# Editing a minibinder against a thioredoxin-like protein

The surface our binder covers has a helical stretch on one side, rich in aliphatic and lysine side chains. Beside it lie loops that display aromatic rings, bordered by charged and polar groups. This surface belongs to a thioredoxin-like fold domain-containing protein from Bacteroidota, and our sequence may be just one domain of it.

Here is the target: MIILTFLIIQCKQSREENNSISKNLSIKKNILEQQKKSIRGKKIKSLSDILEDSLKTSNKTIFLYNGFDCGTCIDVGYEISKKIDSLNKSKKVYIISTSANIGRDQLKNSYIDYVYNDEKDLIRKELKFIYTPVFLRLDIEGSIKNVFFPNYNRDFKAEENFILKCVSK

Here is the starting binder, a helical miniprotein of 66 residues: DDEDREELREFMRQALQMFNAMKADGATSAELLDFVELIEEILSNIDSEEVKRFYKYLEQKVEALQ

In silico complex, binder last:
Amino acid sequence: MIILTFLIIQCKQSREENNSISKNLSIKKNILEQQKKSIRGKKIKSLSDILEDSLKTSNKTIFLYNGFDCGTCIDVGYEISKKIDSLNKSKKVYIISTSANIGRDQLKNSYIDYVYNDEKDLIRKELKFIYTPVFLRLDIEGSIKNVFFPNYNRDFKAEENFILKCVSK
Amino acid sequence: DDEDREELREFMRQALQMFNAMKADGATSAELLDFVELIEEILSNIDSEEVKRFYKYLEQKVEALQ
């Protein structure tokens, strides 16, 4: 049987493939951790144009997504945003879509507040790319302090830790 | 596994989306090449034929602008 003879030859190749598979199984962790490191400390100058208020950068939490992203991940992002808003009304999350089709996801999630549109994708261009959906927590100087990626594969402890950072003073 | 592979493809899809947006906004071939190099750095630890084909595709797109 071809599978059996393949196993012997694949012992050496299997070790290389297992290492590659192990690397690939951690792809999301490595990619997203590199993304966090690459943007931490940066300011988002385009926010003043998108939010139509140059004073709205300090101590803000941004939820940024594209309408073509993982739909369940978008829904998790809206759920987390609502939770942050309910826990501290002065620390409202600013939800920004990089796509023209804002209303679909807003209606699906019963989100009654305003969703901003970055239709020219200025935020991701300024950051030189960031995976979406993503939360960006800004410090008092408007610099990116924390980065969190909502995912359909929920890590509720990590979500709660991020929420606590967003609502704390 | 299949979930990790789909997320890698989603990352590459988003990177291509950004590349195309930069090109539509009039980015120079030098600016587009800088972007491609950034994506290559991010994916540098991934030994995948899909990633290698993705690099070649992006590089060919930059060359076509010259």

Every structure and binding outcome we discuss is computed, not measured.

At the start, the binder's first helix runs across the target's Phe129 and Tyr131, while its second helix and the following loop reach Lys128, Phe129, Ile31 and Ile27. Each round edits the best design so far and is compared with it. Edited residues are always the binder's.

## Round 1: Gln14 to Ile and Ile46 to Phe

We change Gln14 to Ile and Ile46 to Phe, and predicted affinity falls steeply. Gln14, in the first helix, lies against the target's Phe129 and Tyr131 and hydrogen bonds to Asp69 and Thr132. Ile46, in a loop, rests on the target's Ile27 and Ile31. The variant cannot be placed confidently, so its contacts are unknown. Isoleucine cannot make the amide's hydrogen bonds, and phenylalanine may be too bulky, but either edit could be responsible.

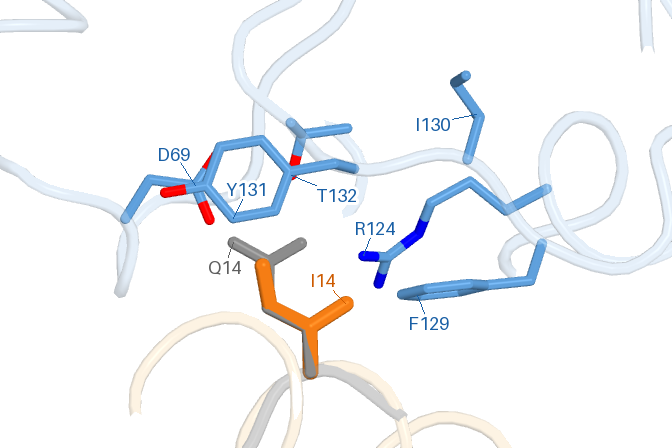
Gln14 to Ile, overlaid on the earlier pose near the target's Asp69, Phe129, Tyr131 and Thr132, with the old side chain gray, the new one orange and target residues blue. Dashes in these pictures mark polar contacts in a single prediction; the description keeps to bonds found in a majority of the models.

## Round 2: Ala15 to Leu

Changing Ala15 to Leu is computed to be unfavorable. This first-helix alanine only grazes the target's Phe129, and with leucine no reliable binding arrangement emerges. There may be too little room for a larger side chain.

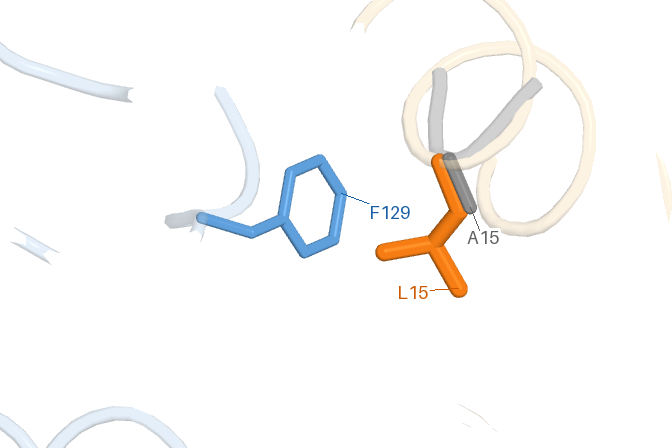
Ala15 to Leu, overlaid on the earlier pose beside the target's Phe129.

## Round 3: Met18 to Ile and Phe35 to Trp

With Met18 to Ile and Phe35 to Trp, the design scores far below the starting one. Met18, in the first helix, lies along the target's Arg124, Lys125 and Phe129, and Phe35 meets that same ring from the second helix. The variant's placement is uncertain. Both replacements are hydrophobic, so shape may be the difficulty: isoleucine branches early, and tryptophan needs more space.

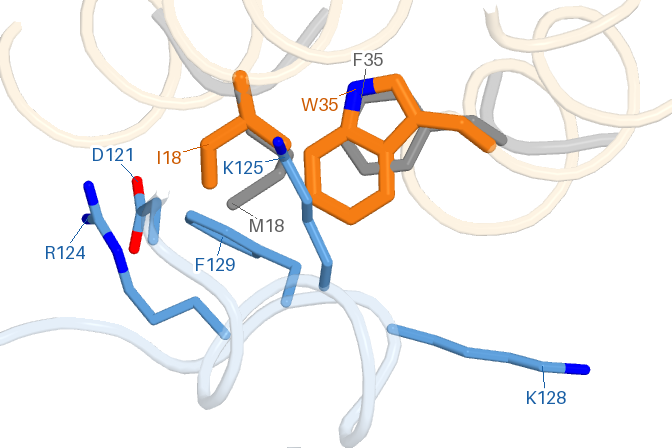
Met18 to Ile and Phe35 to Trp, overlaid on the earlier pose near the target's Arg124, Lys125 and Phe129.

## Round 4: Glu7 to Asp

Shortening Glu7 to Asp leaves predicted affinity about level, and we keep glutamate. From the first helix, Glu7 forms a salt bridge with the target's Lys28. Aspartate still touches that lysine but loses the bridge, suggesting that this charge pair contributes little.

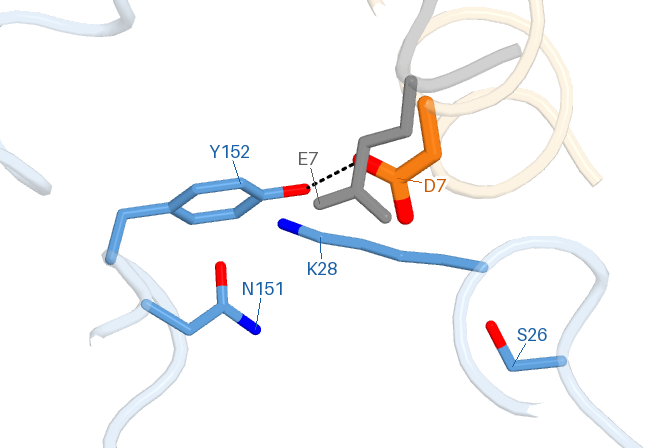
Glu7 to Asp, with the target's Ser26, Lys28, Asn151 and Tyr152.

## Round 5: Phe11 to Met and Gln14 to Met

The pair Phe11 to Met and Gln14 to Met is expected to reduce affinity greatly. Phe11 sits in the first helix among the target's Ile31, Gln35, Phe129 and Tyr131, one turn from Gln14. Methionine supplies neither a flat ring nor an amide, and the modelled complex becomes unreliable. This round cannot tell us which loss matters more.

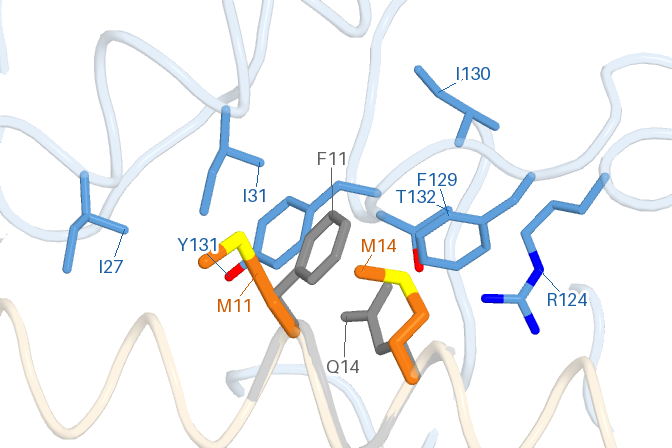
Phe11 to Met and Gln14 to Met, overlaid on the earlier pose near the target's Ile31, Phe129, Tyr131 and Thr132.

## Round 6: Phe11 to Leu and Asp47 to Leu

Next come Phe11 to Leu and Asp47 to Leu, which together score far below the starting design. Asp47, in a loop, only brushes the target's Asn24. We have no trustworthy complex to inspect. Leucine may fill the space at position 11 less completely, or the loop may suffer from trading a charge for a greasy side chain.

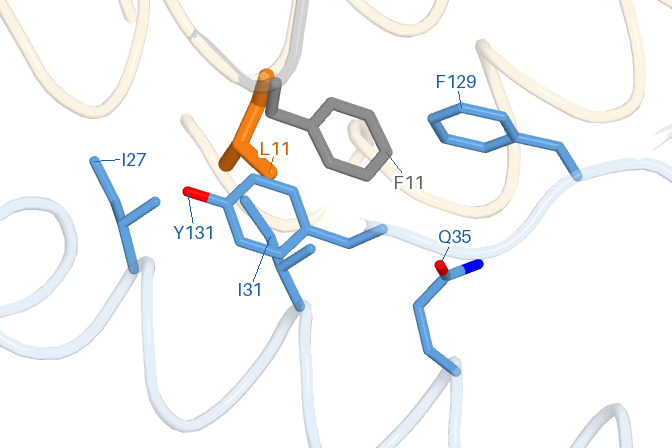
Phe11 to Leu, overlaid on the earlier pose near the target's Ile31, Gln35, Phe129 and Tyr131.

## Round 7: Asn45 to Asp

With Asn45 to Asp, the design scores about the same, and asparagine stays. This loop residue skims the target's Gln34 before the edit, and Ile27 and Asn30 afterward. Such glancing contact probably explains why the added charge matters so little.

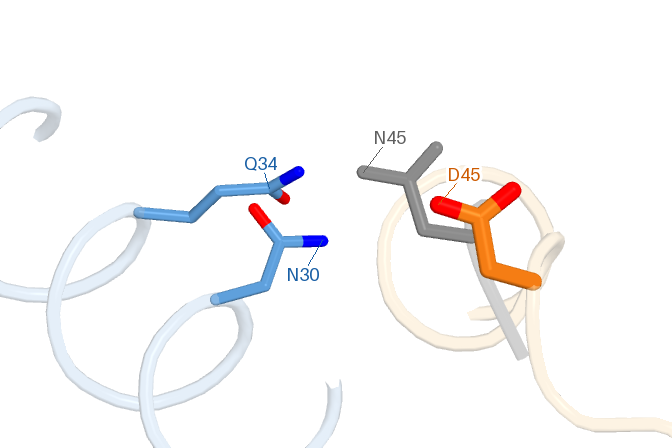
Asn45 to Asp, with the target's Asn30 and Gln34.

## Round 8: Arg13 to Leu and Asn45 to Ser

Predicted affinity falls when we change Arg13 to Leu and Asn45 to Ser. Arg13, in the first helix, hydrogen bonds to the backbone of the target's Phe68, which a leucine side chain cannot do. Since position 45 tolerates aspartate, the arginine is the likelier cause, although the edits are not separated and the variant's position is in doubt.

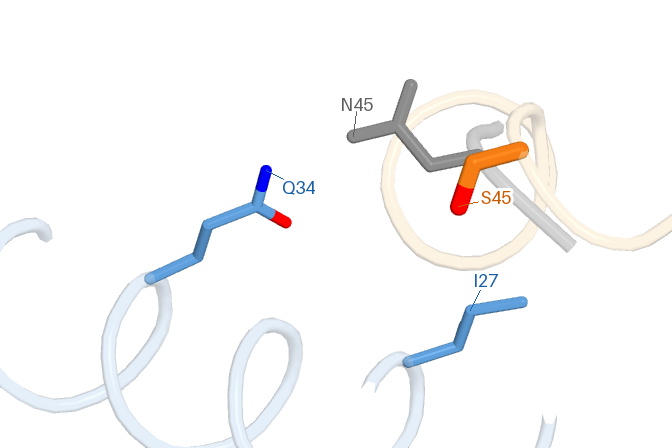
Asn45 to Ser, with the target's Ile27 and Gln34.

## Round 9: Glu3 to Gln and Ser44 to Lys

The combination of Glu3 to Gln and Ser44 to Lys is computed to be favorable, and both edits carry forward. At the start of the first helix, Glu3 touches and hydrogen bonds to the target's Tyr152, whereas glutamine does so with Asn153. Position 44, in the second helix, has no lasting target contact either way. Amide pairing may help, but so may lysine's greater preference for a helix.

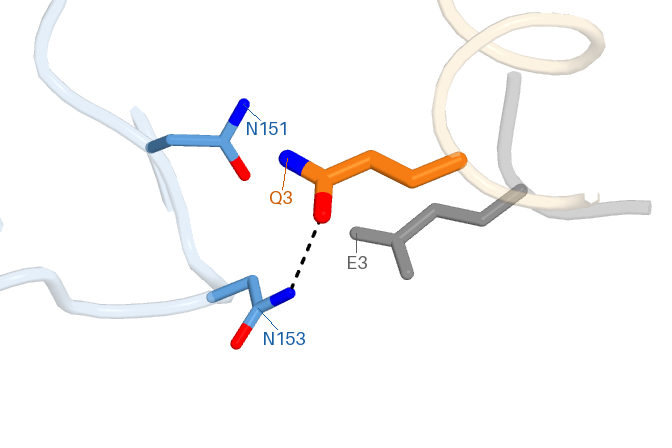
Glu3 to Gln, with the old binder overlaid on the new pose near the target's Asn151 and Asn153.

## Round 10: Asp25 to Gln and Ile46 to Tyr

Changing Asp25 to Gln and Ile46 to Tyr sends predicted affinity sharply down. Asp25, in the first helix, forms a salt bridge with the target's Lys125, which neutral glutamine cannot preserve. Tyrosine puts a large ring where Ile46 meets the target's Ile27 and Ile31. The variant finds no convincing placement. As in round 1, a ring at position 46 accompanies a large drop, but again alongside another edit.

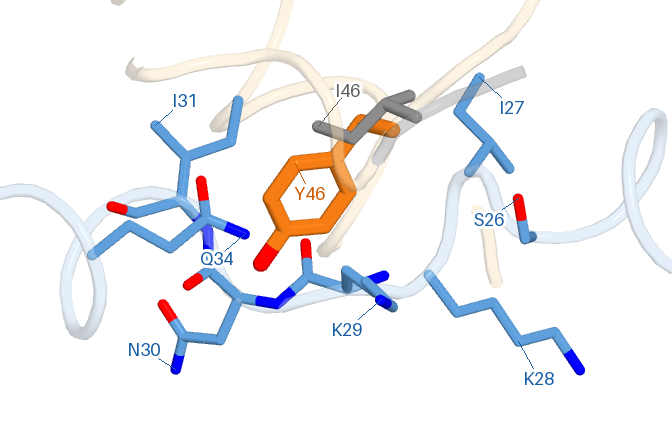
Ile46 to Tyr, overlaid on the earlier pose near the target's Ile27, Asn30, Ile31 and Gln34.

## Round 11: Gln17 to Asn

Trimming Gln17 to Asn is expected to reduce affinity. From the first helix, glutamine hydrogen bonds to the target's Arg124, while asparagine, one carbon shorter, holds no stable contact. Binder Gln3 also loses its hydrogen bond to the target's Asn153, and binder Arg13 loses a salt bridge with the target's Asp69. The amide apparently needs its full reach.

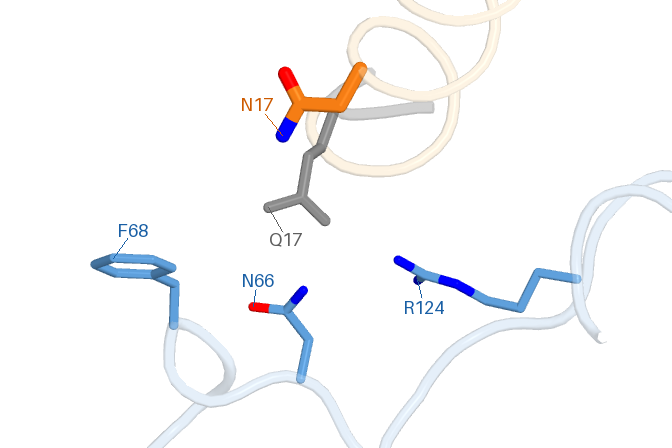
Gln17 to Asn, with the target's Asn66, Phe68 and Arg124.

## Round 12: Gln14 to Met

On its own, Gln14 to Met scores far below the best design so far. Here the glutamine lies against the target's Phe129 and Tyr131 and hydrogen bonds to the Thr132 backbone. Methionine has similar length, yet the complex can no longer be modelled with confidence. Because this edit is isolated, we have good reason to infer that the amide matters.

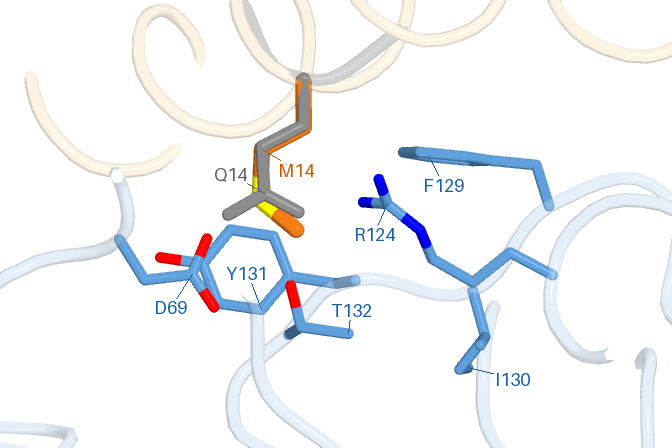
Gln14 to Met, overlaid on the earlier pose near the target's Asp69, Phe129, Tyr131 and Thr132.

## Round 13: Gln3 to Leu and Gln14 to Lys

Together, Gln3 to Leu and Gln14 to Lys are computed to be strongly unfavorable. Leucine cannot keep the hydrogen bond to the target's Asn153. Lysine is polar, but it only donates hydrogen bonds and would bring a charge against the target's Phe129 and Tyr131. With the arrangement uncertain, we can say only that this fits a need for glutamine at position 14.

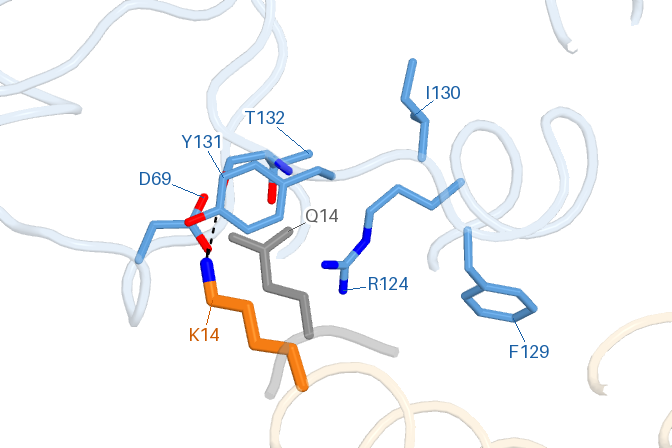
Gln14 to Lys, with the target's Asp69, Phe129, Tyr131 and Thr132.

## Round 14: Leu8 to His and Ile39 to Thr

We try Leu8 to His with Ile39 to Thr, and predicted affinity drops a long way. Leu8, in the first helix, rests on the target's Ile27, and Ile39, in the second, rests on its Phe129. No dependable complex results. Both edits make a hydrophobic contact more polar, which plausibly lowers the benefit of burying it.

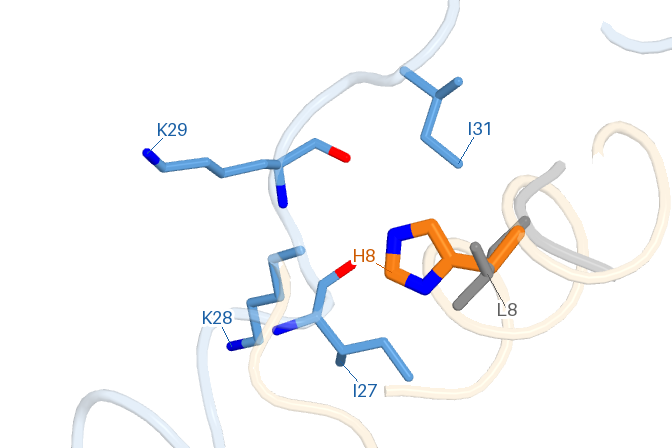
Leu8 to His, overlaid on the earlier pose near the target's Ile27, Lys28 and Ile31.

## Round 15: Leu8 to Glu and Leu43 to Phe

A design carrying Leu8 to Glu and Leu43 to Phe scores below the best design so far. Glutamate would put a charge beside the target's Ile27, and phenylalanine would enlarge the second-helix residue that meets its Ile31. Either could disturb this aliphatic patch, and the prediction is too unsure of the binder's position to show us which.

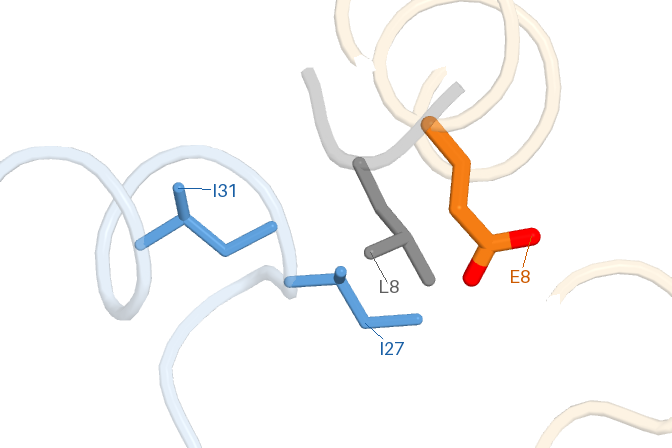
Leu8 to Glu, with the target's Ile27 and Ile31.

## Round 16: Glu6 to Ser and Phe11 to Leu

Pairing Glu6 to Ser with Phe11 to Leu is computed to be unfavorable. Position 6, in the first helix, makes no persistent target contact before or after. Leucine keeps the phenylalanine's partners, the target's Ile31, Phe129 and Tyr131, but the binder shifts and its Gln3 parts from the target's Asn153. A poorer fit at position 11 would agree with rounds 5 and 6, though serine could also weaken the helix.

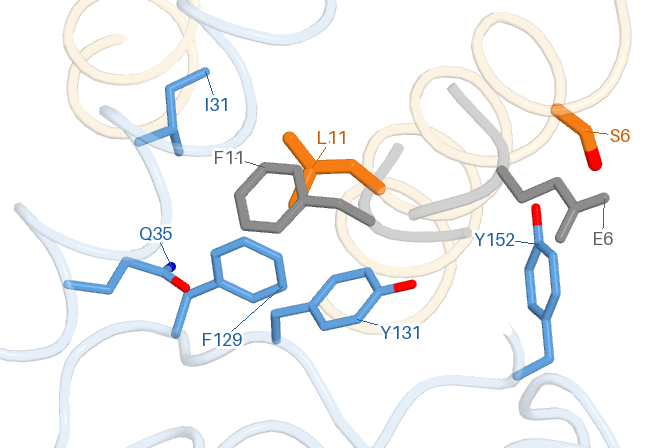
Phe11 to Leu and Glu6 to Ser, with the target's Ile31, Phe129, Tyr131 and Tyr152.

## Round 17: Ala21 to Arg

Changing Ala21 to Arg is expected to enhance affinity, and we carry it forward. The first-helix alanine makes no regular contact with the target. Arginine reaches the target's Asp121, lying against it and forming a salt bridge, and hydrogen bonds to the backbone of Thr98 and Glu119. These gains seem to outweigh the nearby positive charge of the target's Arg124.

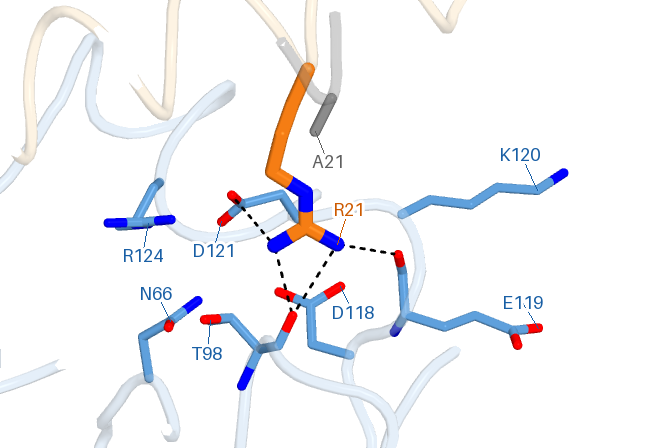
Ala21 to Arg, with the target's Thr98, Glu119, Asp121 and Arg124.

## Round 18: Glu10 to Gln and Glu49 to Asp

With Glu10 to Gln and Glu49 to Asp, predicted affinity falls. Glu10, in the first helix, touches the target's Tyr131 and sits near the like charge of Asp69. Glutamine keeps the contact and removes that repulsion, while position 49, in the third helix, stays off the interface. However, the binder shifts. Its Gln14 gains a hydrogen bond to the target's Thr132, but its Arg13 loses the bridge to Asp69, and its Gln17 loses hydrogen bonds to Asn66 and Arg124. Those losses may explain the result, though either edit could trigger them.

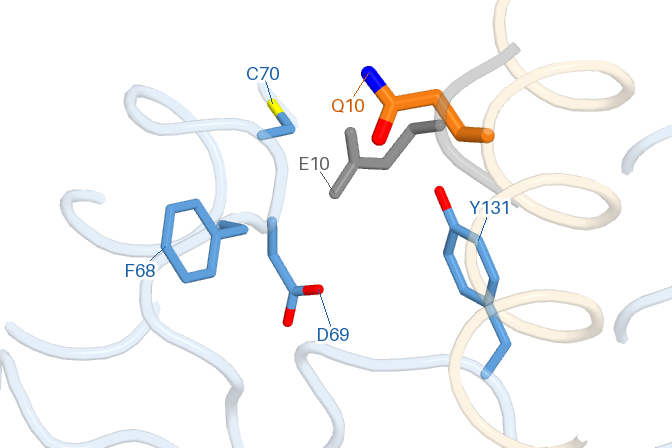
Glu10 to Gln, with the target's Phe68, Asp69, Cys70 and Tyr131.

## Round 19: Glu7 to Phe and Glu49 to Met

The design with Glu7 to Phe and Glu49 to Met scores above the best design so far, and both edits stay. Glu7, by now hydrogen bonded to the target's Asn151, gives way to a ring that nestles against Lys28, Ile31, Leu32 and Tyr131. Binder Asp4 gains hydrogen bonds to the backbone of the target's Ile27 and Lys28, while binder Gln3 and Ile46 stop packing against the target's Asn153 and Ile31, respectively. Met49 stays clear of the target, so the new hydrophobic packing is the likelier explanation, although it is not tested alone.

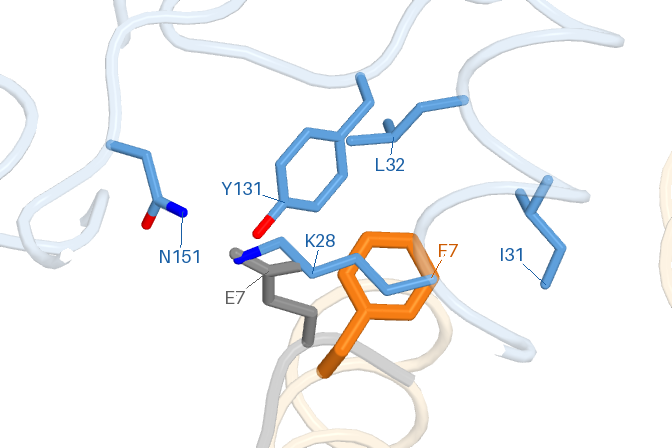
Glu7 to Phe, with the target's Lys28, Ile31, Leu32, Tyr131 and Asn151.

## What this target wants from a binder

The best design overall comes from round 19: DDQDREFLREFMRQALQMFNRMKADGATSAELLDFVELIEEILKNIDSMEVKRFYKYLEQKVEALQ

It carries Glu3 to Gln, Glu7 to Phe, Ala21 to Arg, Ser44 to Lys and Glu49 to Met. Its predicted affinity is far above the starting design's, and its interface is modelled with confidence.

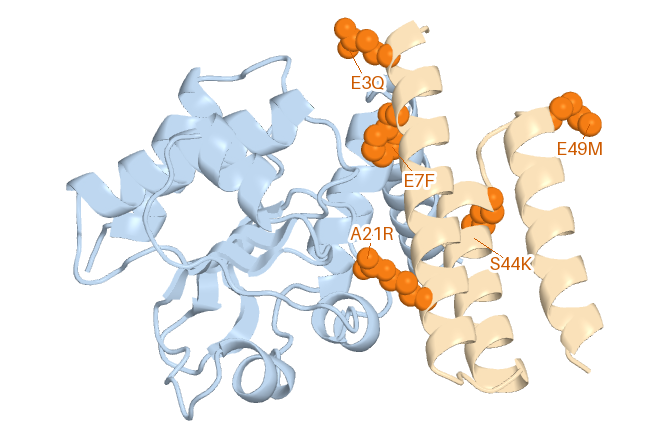
The whole final complex, with the target pale blue, the binder pale orange and the side chains that differ from the start as orange spheres.

The predictions favor a hydrophobic center over the target's Ile27, Ile31, Phe129 and Tyr131. The binder supplies rings at positions 7, 11 and 35, methionine at 18, aliphatic side chains at 8, 39 and 46, and a small alanine at 15. Most of these preferences rest on paired edits and remain tentative.

The predictions also favor polar side chains with enough reach. The clearest cases are binder Gln14 for the target's Thr132 backbone, Gln17 for its Arg124, and Arg21 for its Asp121. Less directly, they support binder Arg13 near the target's Phe68 and Asp69, and Asp25 opposite its Lys125.

They argue against replacing the amide at position 14, shortening it at 17, or putting leucine at 15. More tentatively, they discourage removing the ring at 11, adding one at 46, or making 8 and 39 polar.